Engineer: The target is the small ribosomal subunit protein uS8 from Candidatus Vogelbacteria, possibly just one domain of it.

Target sequence: MDPIAQMLTSLKNAAMARKTEVVIPFSKVKMAMAEILEREGYLVSAVKKGKKMRHFIYCELAYQTDNPRLQEVKRVSKLSKRVYAGYQELHPVRQGRGLTIVSTPHGLLTDKQARIAKVGGEVLCQIW

The starting design is a 93-residue minibinder: GAEELQEKILAAFEALADRLSKEVDDVEELSEAQREKIYKAIEDEMNRADDILFGMLQEENPDFDAVIELFKEKYKNLEELNEELIEEALANQ

Computed backbone of the complex, before any changes:
């Protein structure tokens, strides 16, 4: 139902199953999420591939030894209850070992990026 | 189960995308810009269908018959949309 929750669930399930790769149907929002996860080290790579009418995001999961870098995902804002926060309310997740993804007028930002840019928004999820 | 049905839906939509794109490509009168508009419109609609169908399959007790019926409806709608978009593009030349 919620496309962001579907993507996060797919990534978590694949990580728990120790899969190398997850293939997710493309959207601009999903690609922005994947790019953040790649930059932050939860994915080794996130690549858009496909043909004329059907593109996907190929996500290579990151592991340290035999443990996935992606341990947990938490959907914060839901269709039933939206959650918003100002940038000053965004605190480090797990003492800086995780991140919060925030939807802002400037696109998707991490909690750190949102604080630097001094913008708040809808708190989409937390990842660690 | 739900995972098996989801895999079947994905495979069916991929095969449909291949067929519909070939139908667009076989219309020699269309410009590349017109073709790309059609490709994008179909992909956007197919992705919306995915979101709905897979959301239903991720529910705690999914109604598989409802998913199959909606899939058939979405499949037909995509075929009709592709035909409409081709006709519209030809009418605008």
């Amino acid at each position: 139902m919620d496309p962001i929750a579907q993507m996060l669930t797919s990534l978590k399930n694949a990580a728990m199953a120790r899969k190398t790769e997850v293939v997710i149907p493309f959207s601009k929002v999903k690609m922005a999420m994947a790019e953040i996860l790649e930059r932050e080290g939860y994915l080794v790579s996130a690549v858009k591939k496909g043909k004329k009418m059907r593109h996907f995001i190929y996500c290579e999961l990151a592991y340290q030894t035999d443990n996935p870098r992606l341990q947990e995902v938490k959907r914060v804002s839901k269709l039933s209850k939206r959650v918003y926060a100002g940038y000053q309310e965004l605190h480090p997740v797990r003492q800086g070992r995780g991140l919060t993804i925030v939807s802002t007028p400037h696109g998707l930002l991490t909690d750190k990026q949102a604080r630097i840019a001094k913008v708040g928004g809808e708190v989409l999820c937390q990842i660690w | 189960g739900a995972e098996e049905l989801q895999e079947k839906i994905l495979a069916a939509f991929e095969a449909l995308a291949d067929r519909l794109s070939k139908e667009v490509d076989d219309v020699e009168e269309l410009s590349e810009a017109q073709r790309e508009k059609i490709y994008k419109a179909i992909e956007d609609e197919m992705n919306r269908a995915d979101d709905i169908l897979f959301g239903m399959l991720q529910e705690e007790n999914p109604d598989f018959d409802a998913v199959i019926e909606l899939f058939k409806e979405k499949y037909k709608n995509l075929e009709e949309l592709n035909e409409e978009l081709i006709e519209e593009a030809l009418a605008n030349q």

What is the site like?

Analyst: It is rich in positive charge. One stretch runs through the target's K51, K52, M53, R54, H55 and F56, another through P25, F26, S27, K28 and K30, and P3 and Q6 lie on a helix near the chain's start. The binder meets it with helices 1 and 2. All structures and outcomes here come from prediction, with no affinity measured.

Engineer: Each trial alters the best design so far, the template. Trial 1 makes E14Q in helix 1 and K40E in helix 2, where neither old residue steadily touches the target.

Analyst: The modelled interface improves, and this becomes the template. Q14 rests against the target's R54, and E40 forms a salt bridge with its K28. Replacing lysine with an acid plausibly suits this basic surface, though the credit cannot be divided.

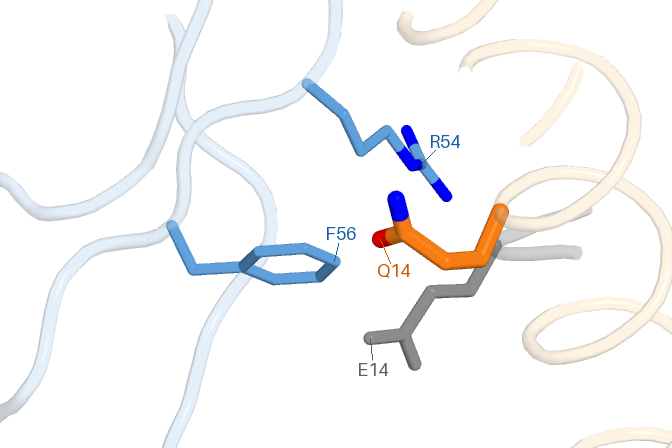
E14Q beside the target's R54 and F56, with the old side chain gray, the new one orange and target residues blue. These views use one predicted model apiece and draw its polar contacts as dashes; only those that persist from model to model count as bonds in the text.

Engineer: Trial 2 is M46Q. This helix 2 methionine lies against the target's R54.

Analyst: The predicted effect is negative. Q46 still touches R54, but the binder's N47 loses its hydrogen bond to that arginine, while its D18 gains a salt bridge with target K51. A polar amide may cover the arginine's hydrocarbon stem less well.

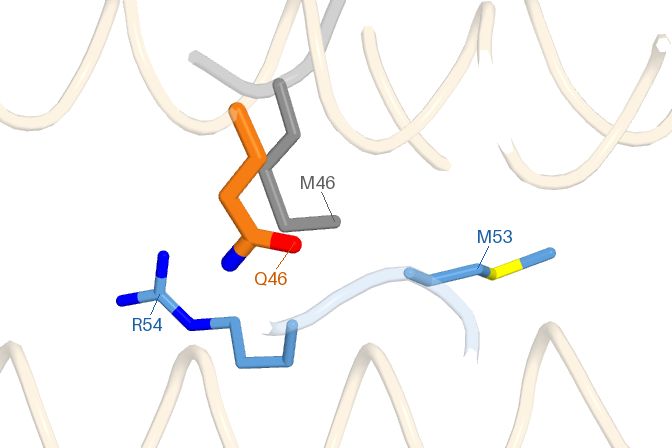
M46Q with the target's M53 and R54.

Engineer: Trial 3 pairs I42W with D51E, both in helix 2. I42 contacts target M53. D51 touches target P3, makes a backbone hydrogen bond with Q6 and pairs with K30.

Analyst: This design is predicted to bind worse. W42 keeps M53, and E51 keeps P3 and K30 but loses the Q6 bond. Despite new contacts elsewhere, the binder's D50 loses its salt bridge to R54 and its S21 leaves K52. Either larger side chain could be disturbing the fit.

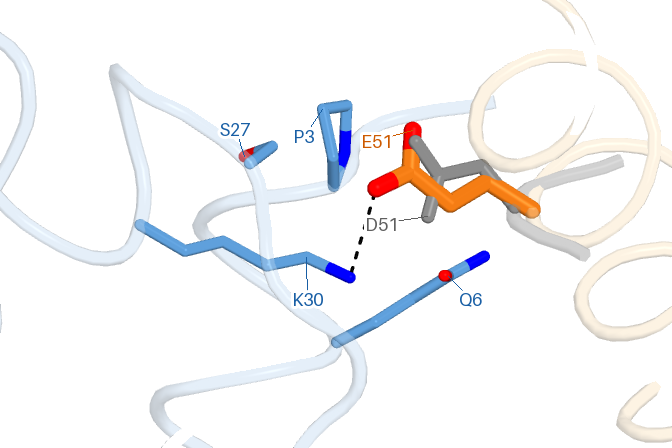
D51E with the target's P3, Q6, S27 and K30.

Engineer: Trial 4 makes L10F and K72E. L10, in helix 1, only grazes target R54 and F56, and K72, in helix 3, has no lasting contact.

Analyst: A predicted loss. F10 settles against F56, and E72 stays out of the interface. The contacts don't explain the decline.

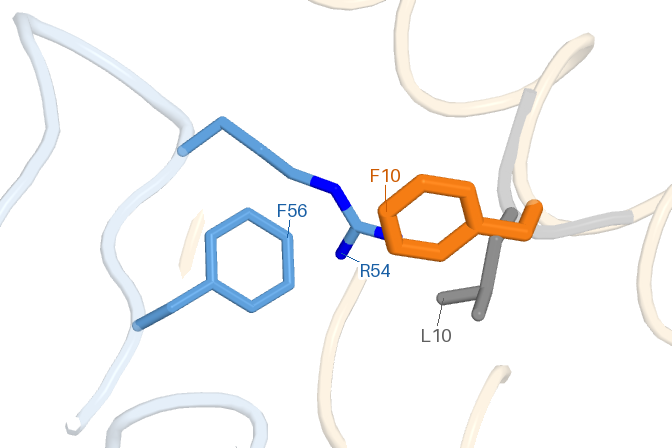
L10F with the target's R54 and F56.

Engineer: And L10K alone, in trial 5, replacing that same lightly engaged leucine?

Analyst: The modelled interface deteriorates. K10 finds no stable partner, although the binder's Y39 gains a hydrogen bond to target K52. Positive charge near the target's R54 may be unwelcome.

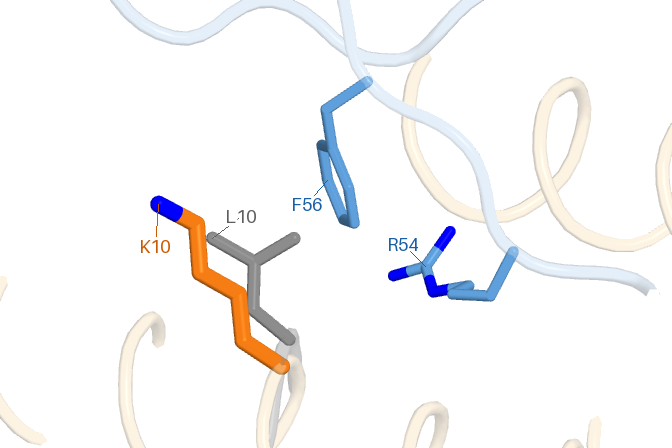
L10K with the target's R54 and F56.

Engineer: Trial 6 is D25W, at a helix 1 aspartate that forms a salt bridge with target K52.

Analyst: The result is a predicted loss. W25 makes no consistent contact, and the binder's S21 also leaves K52. Binder L10 now meets F56, but that apparently cannot replace the charge pair.

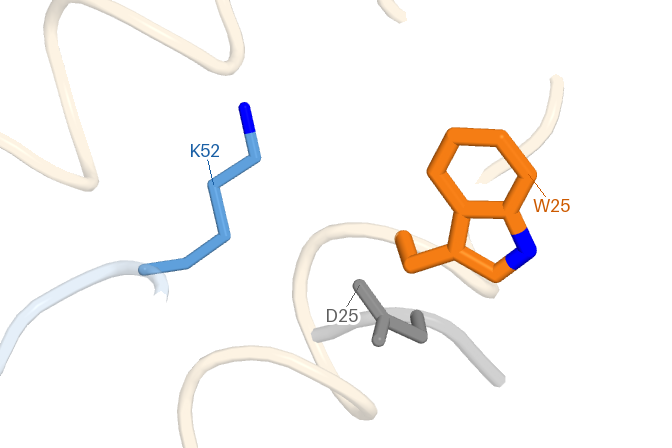
D25W with the target's K52.

Engineer: Trial 7 tries I42Y, at the isoleucine resting on target M53.

Analyst: It is predicted to bind worse. Y42 touches M53, but the binder's L20 no longer does, even as its L10 and D18 gain contacts. As may be true of tryptophan, the ring probably crowds the hydrophobic group around the methionine.

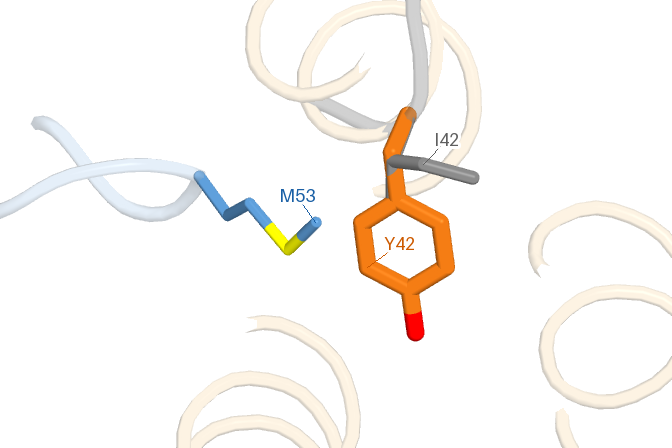
I42Y with the target's M53.

Engineer: Trial 8 is N47T, in helix 2. The asparagine hydrogen-bonds to target R54 and to the backbone of F26.

Analyst: A predicted gain, so T47 joins the template. It gives up the R54 bond, keeps the one to F26 and adds contact with target P25. Threonine offers a hydroxyl for the backbone and a methyl for the proline ring, which likely suits this spot.

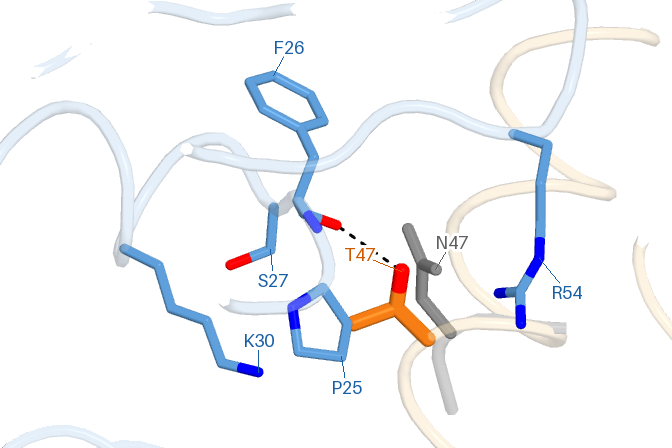
N47T with the target's P25, F26, S27, K30 and R54.

Engineer: Trial 9 makes Q14K, where glutamine leans on target R54.

Analyst: The modelled interface is about as good as before, and the template stays. K14 has no regular partner, and the binder's T47 loses P25. The glutamine's contact therefore seems to contribute little.

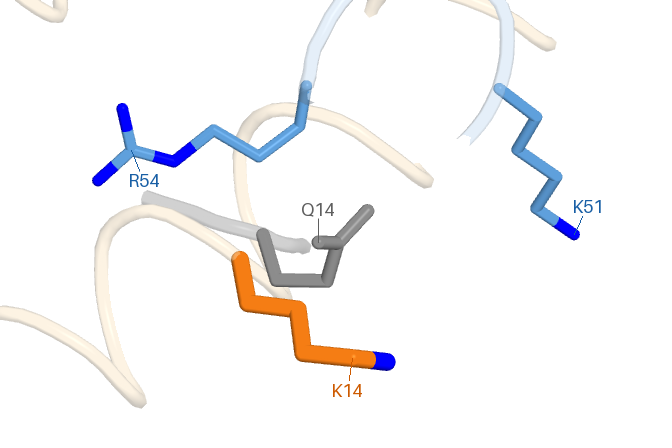
Q14K with the target's K51 and R54.

Engineer: Trial 10 combines D18Q and E43L. D18, in helix 1, just brushes target K51. E43, in helix 2, lies against M53, R54 and H55 and hydrogen-bonds to both the backbone and side chain of H55.

Analyst: The predicted effect is strongly negative, and the binder cannot be placed reliably. Leucine's side chain cannot make those hydrogen bonds, a likely cause, though D18Q also removes a negative charge.

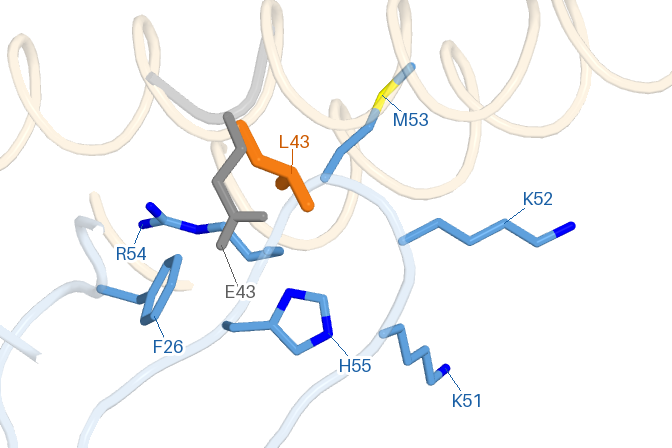
E43L, laid onto the earlier design's pose, with the target's F26 and K51 through H55.

Engineer: Trial 11 makes E43Q and D50E. E43 holds target H55, while D50, further along helix 2, touches P25 and forms a salt bridge with R54.

Analyst: The predicted effect is neutral, so neither is kept. Q43 retains the H55 bonds and M53 contact but leaves R54. E50 keeps its partners, and the binder's D51 loses P3. Hydrogen bonding at position 43 appears to matter more than charge.

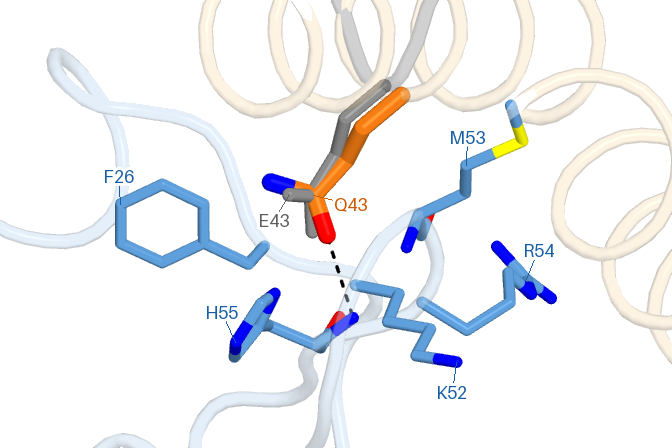
E43Q with the target's F26 and K52 through H55.

Engineer: Trial 12 is D51T. The aspartate currently touches target P3 and pairs with K30.

Analyst: The modelled interface deteriorates. T51 keeps P3 but has no charge for K30, and the binder's T47 slips off P25. The missing salt bridge is the likely cost.

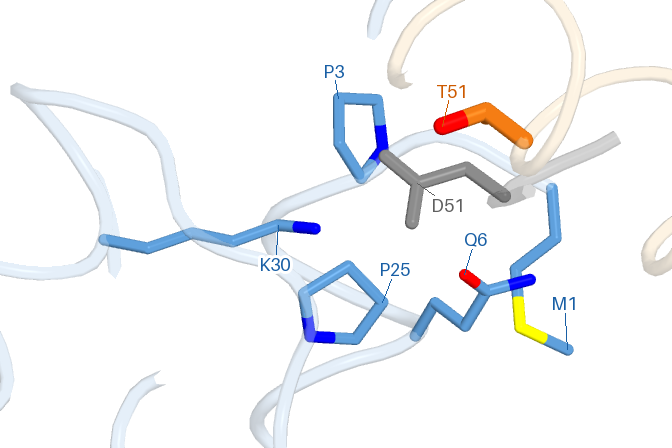
D51T with the target's M1, P3, Q6, P25 and K30.

Engineer: Trial 13 puts E43Y at the glutamate bonded to target H55.

Analyst: A large predicted loss, with no trustworthy placement of the binder. Tyrosine can hydrogen-bond, but its bulky ring probably cannot present a polar group where glutamate or glutamine does.

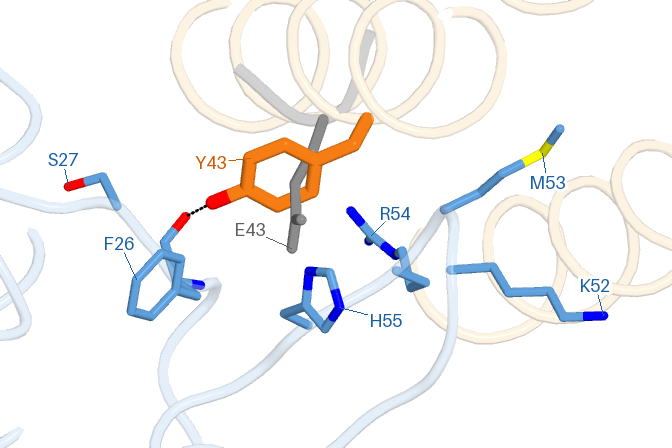
E43Y with the target's F26, S27 and K52 through H55.

Engineer: Trial 14 makes L10E and M46I. In this template L10 contacts target F56, and M46 only skims M53 and R54.

Analyst: The pair is predicted to bind better and is carried forward. I46 sits against R54, and E10 has no steady contact. The binder's A17 gains M53, while its D50 loses P25. Isoleucine may supply the nonpolar cover that glutamine lacked, and glutamate may suit the basic surroundings better than lysine, but neither substitution is tested alone.

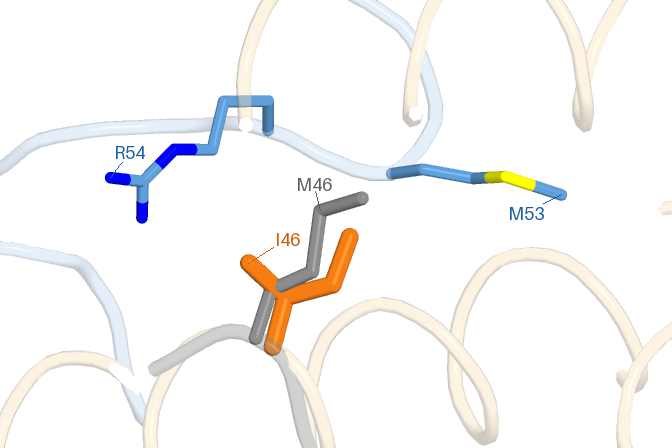
M46I with the target's M53 and R54.

Engineer: Trial 15 is A17L with T47F. A17, in helix 1, touches target M53, and T47 meets P25 and bonds to the F26 backbone.

Analyst: The modelled interface deteriorates sharply, leaving no dependable pose. Both substitutions add bulk at close contacts, and phenylalanine lacks the hydroxyl, so either could be responsible.

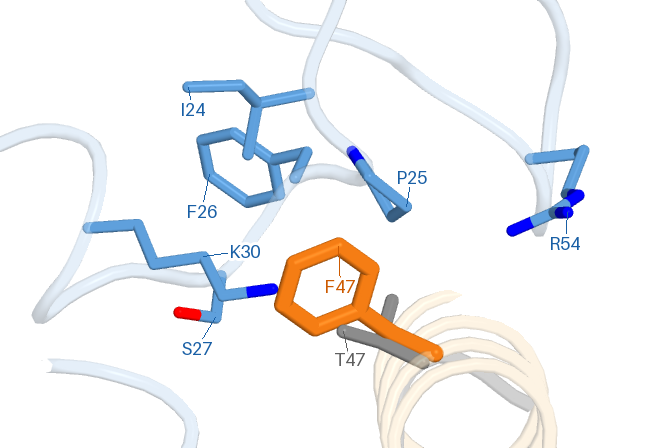
T47F, laid onto the earlier design's pose, with the target's I24, P25, F26, S27, K30 and R54.

Engineer: Trial 16 makes L20D and I52V. L20, in helix 1, rests on target M53, and the binder's I52, in helix 2, has no persistent target contact.

Analyst: This is predicted to bind far worse. D20 still touches M53, and V52 stays unengaged. A charge in that hydrophobic group is the likelier cause, since burying a carboxylate is costly, though V52 may contribute.

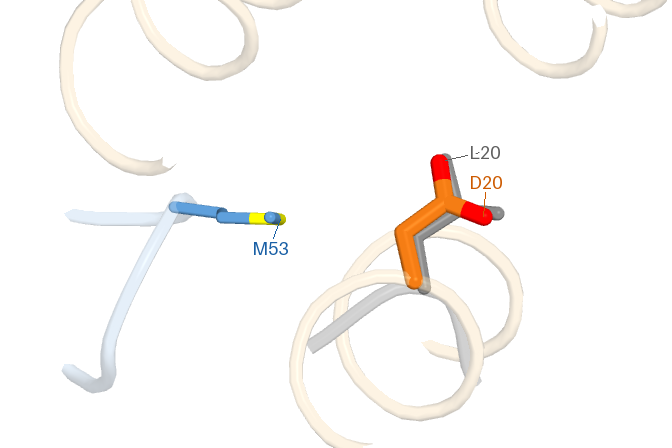
L20D with the target's M53.

Engineer: Trial 17 has I52L and, in a binder loop, E59K. Neither old residue regularly meets the target.

Analyst: There is essentially no predicted change, and the template stands. Neither new residue engages the target. The binder's D18 salt bridge to K51 and Y39 hydrogen bond to K52 disappear, suggesting that both are dispensable.

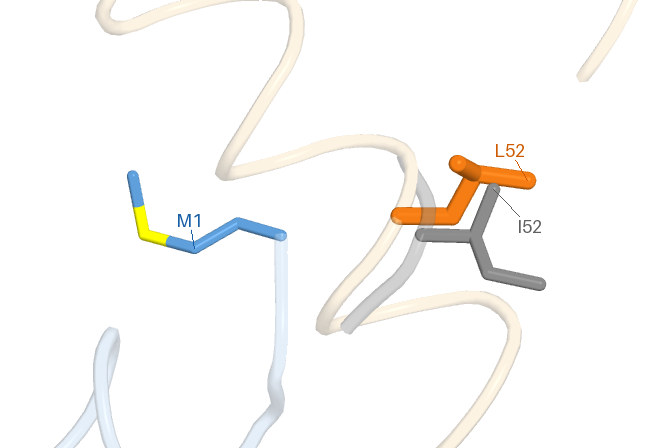
I52L with the target's M1.

Engineer: Trial 18 combines D25P and E43Q. The binder's D25 pairs with target K52, and E43 bonds to H55.

Analyst: The predicted loss is large, and no convincing complex emerges. Since Q43 was tolerated alongside E50, suspicion falls on the proline, which removes the charge and may distort helix 1. The combination could also matter.

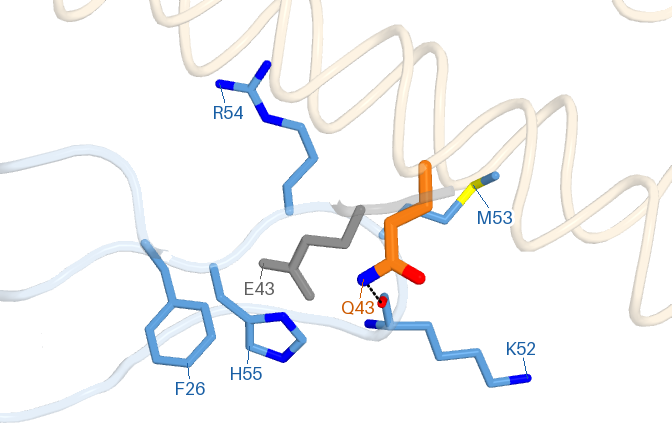
E43Q with the target's F26 and K52 through H55.

Engineer: Which design comes out best overall?

Analyst: The one from trial 14, carrying L10E, E14Q, K40E, M46I and N47T. Its modelled interface is confident and far better than the starting one.

Final sequence: GAEELQEKIEAAFQALADRLSKEVDDVEELSEAQREKIYEAIEDEITRADDILFGMLQEENPDFDAVIELFKEKYKNLEELNEELIEEALANQ

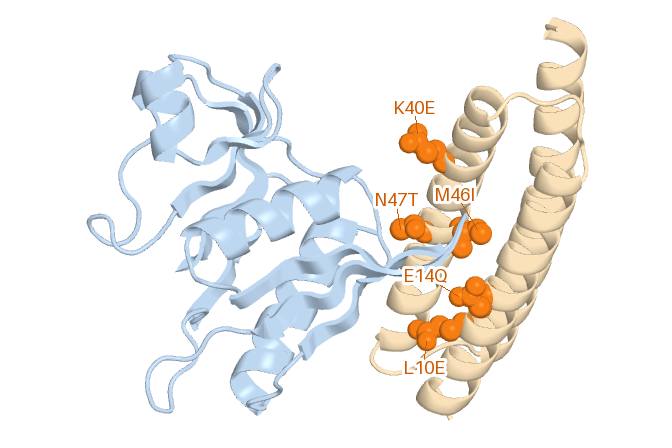
The whole final complex, with the target pale blue, the binder pale orange and side chains that differ from the start as orange spheres.

Engineer: So what does this target want from a binder?

Analyst: The predictions favor compact nonpolar side chains around the target's M53, from the binder's A17, L20 and I42, with I46 against R54. Binder position 43 appears to need glutamate or glutamine to hydrogen-bond with H55, and position 47 suits threonine, serving both P25 and the F26 backbone. Acids face the target's basic residues: D25 to K52, E40 to K28, D50 to R54 and D51 to K30.

The predictions argue against aromatic rings at binder positions 42 and 43, lysine at 10, glutamine at 46, and removing the acids at 25 or 51. On the less certain evidence of paired substitutions, they also disfavor bulk at 17 or 47, leucine at 43, a charge at 20 and proline at 25.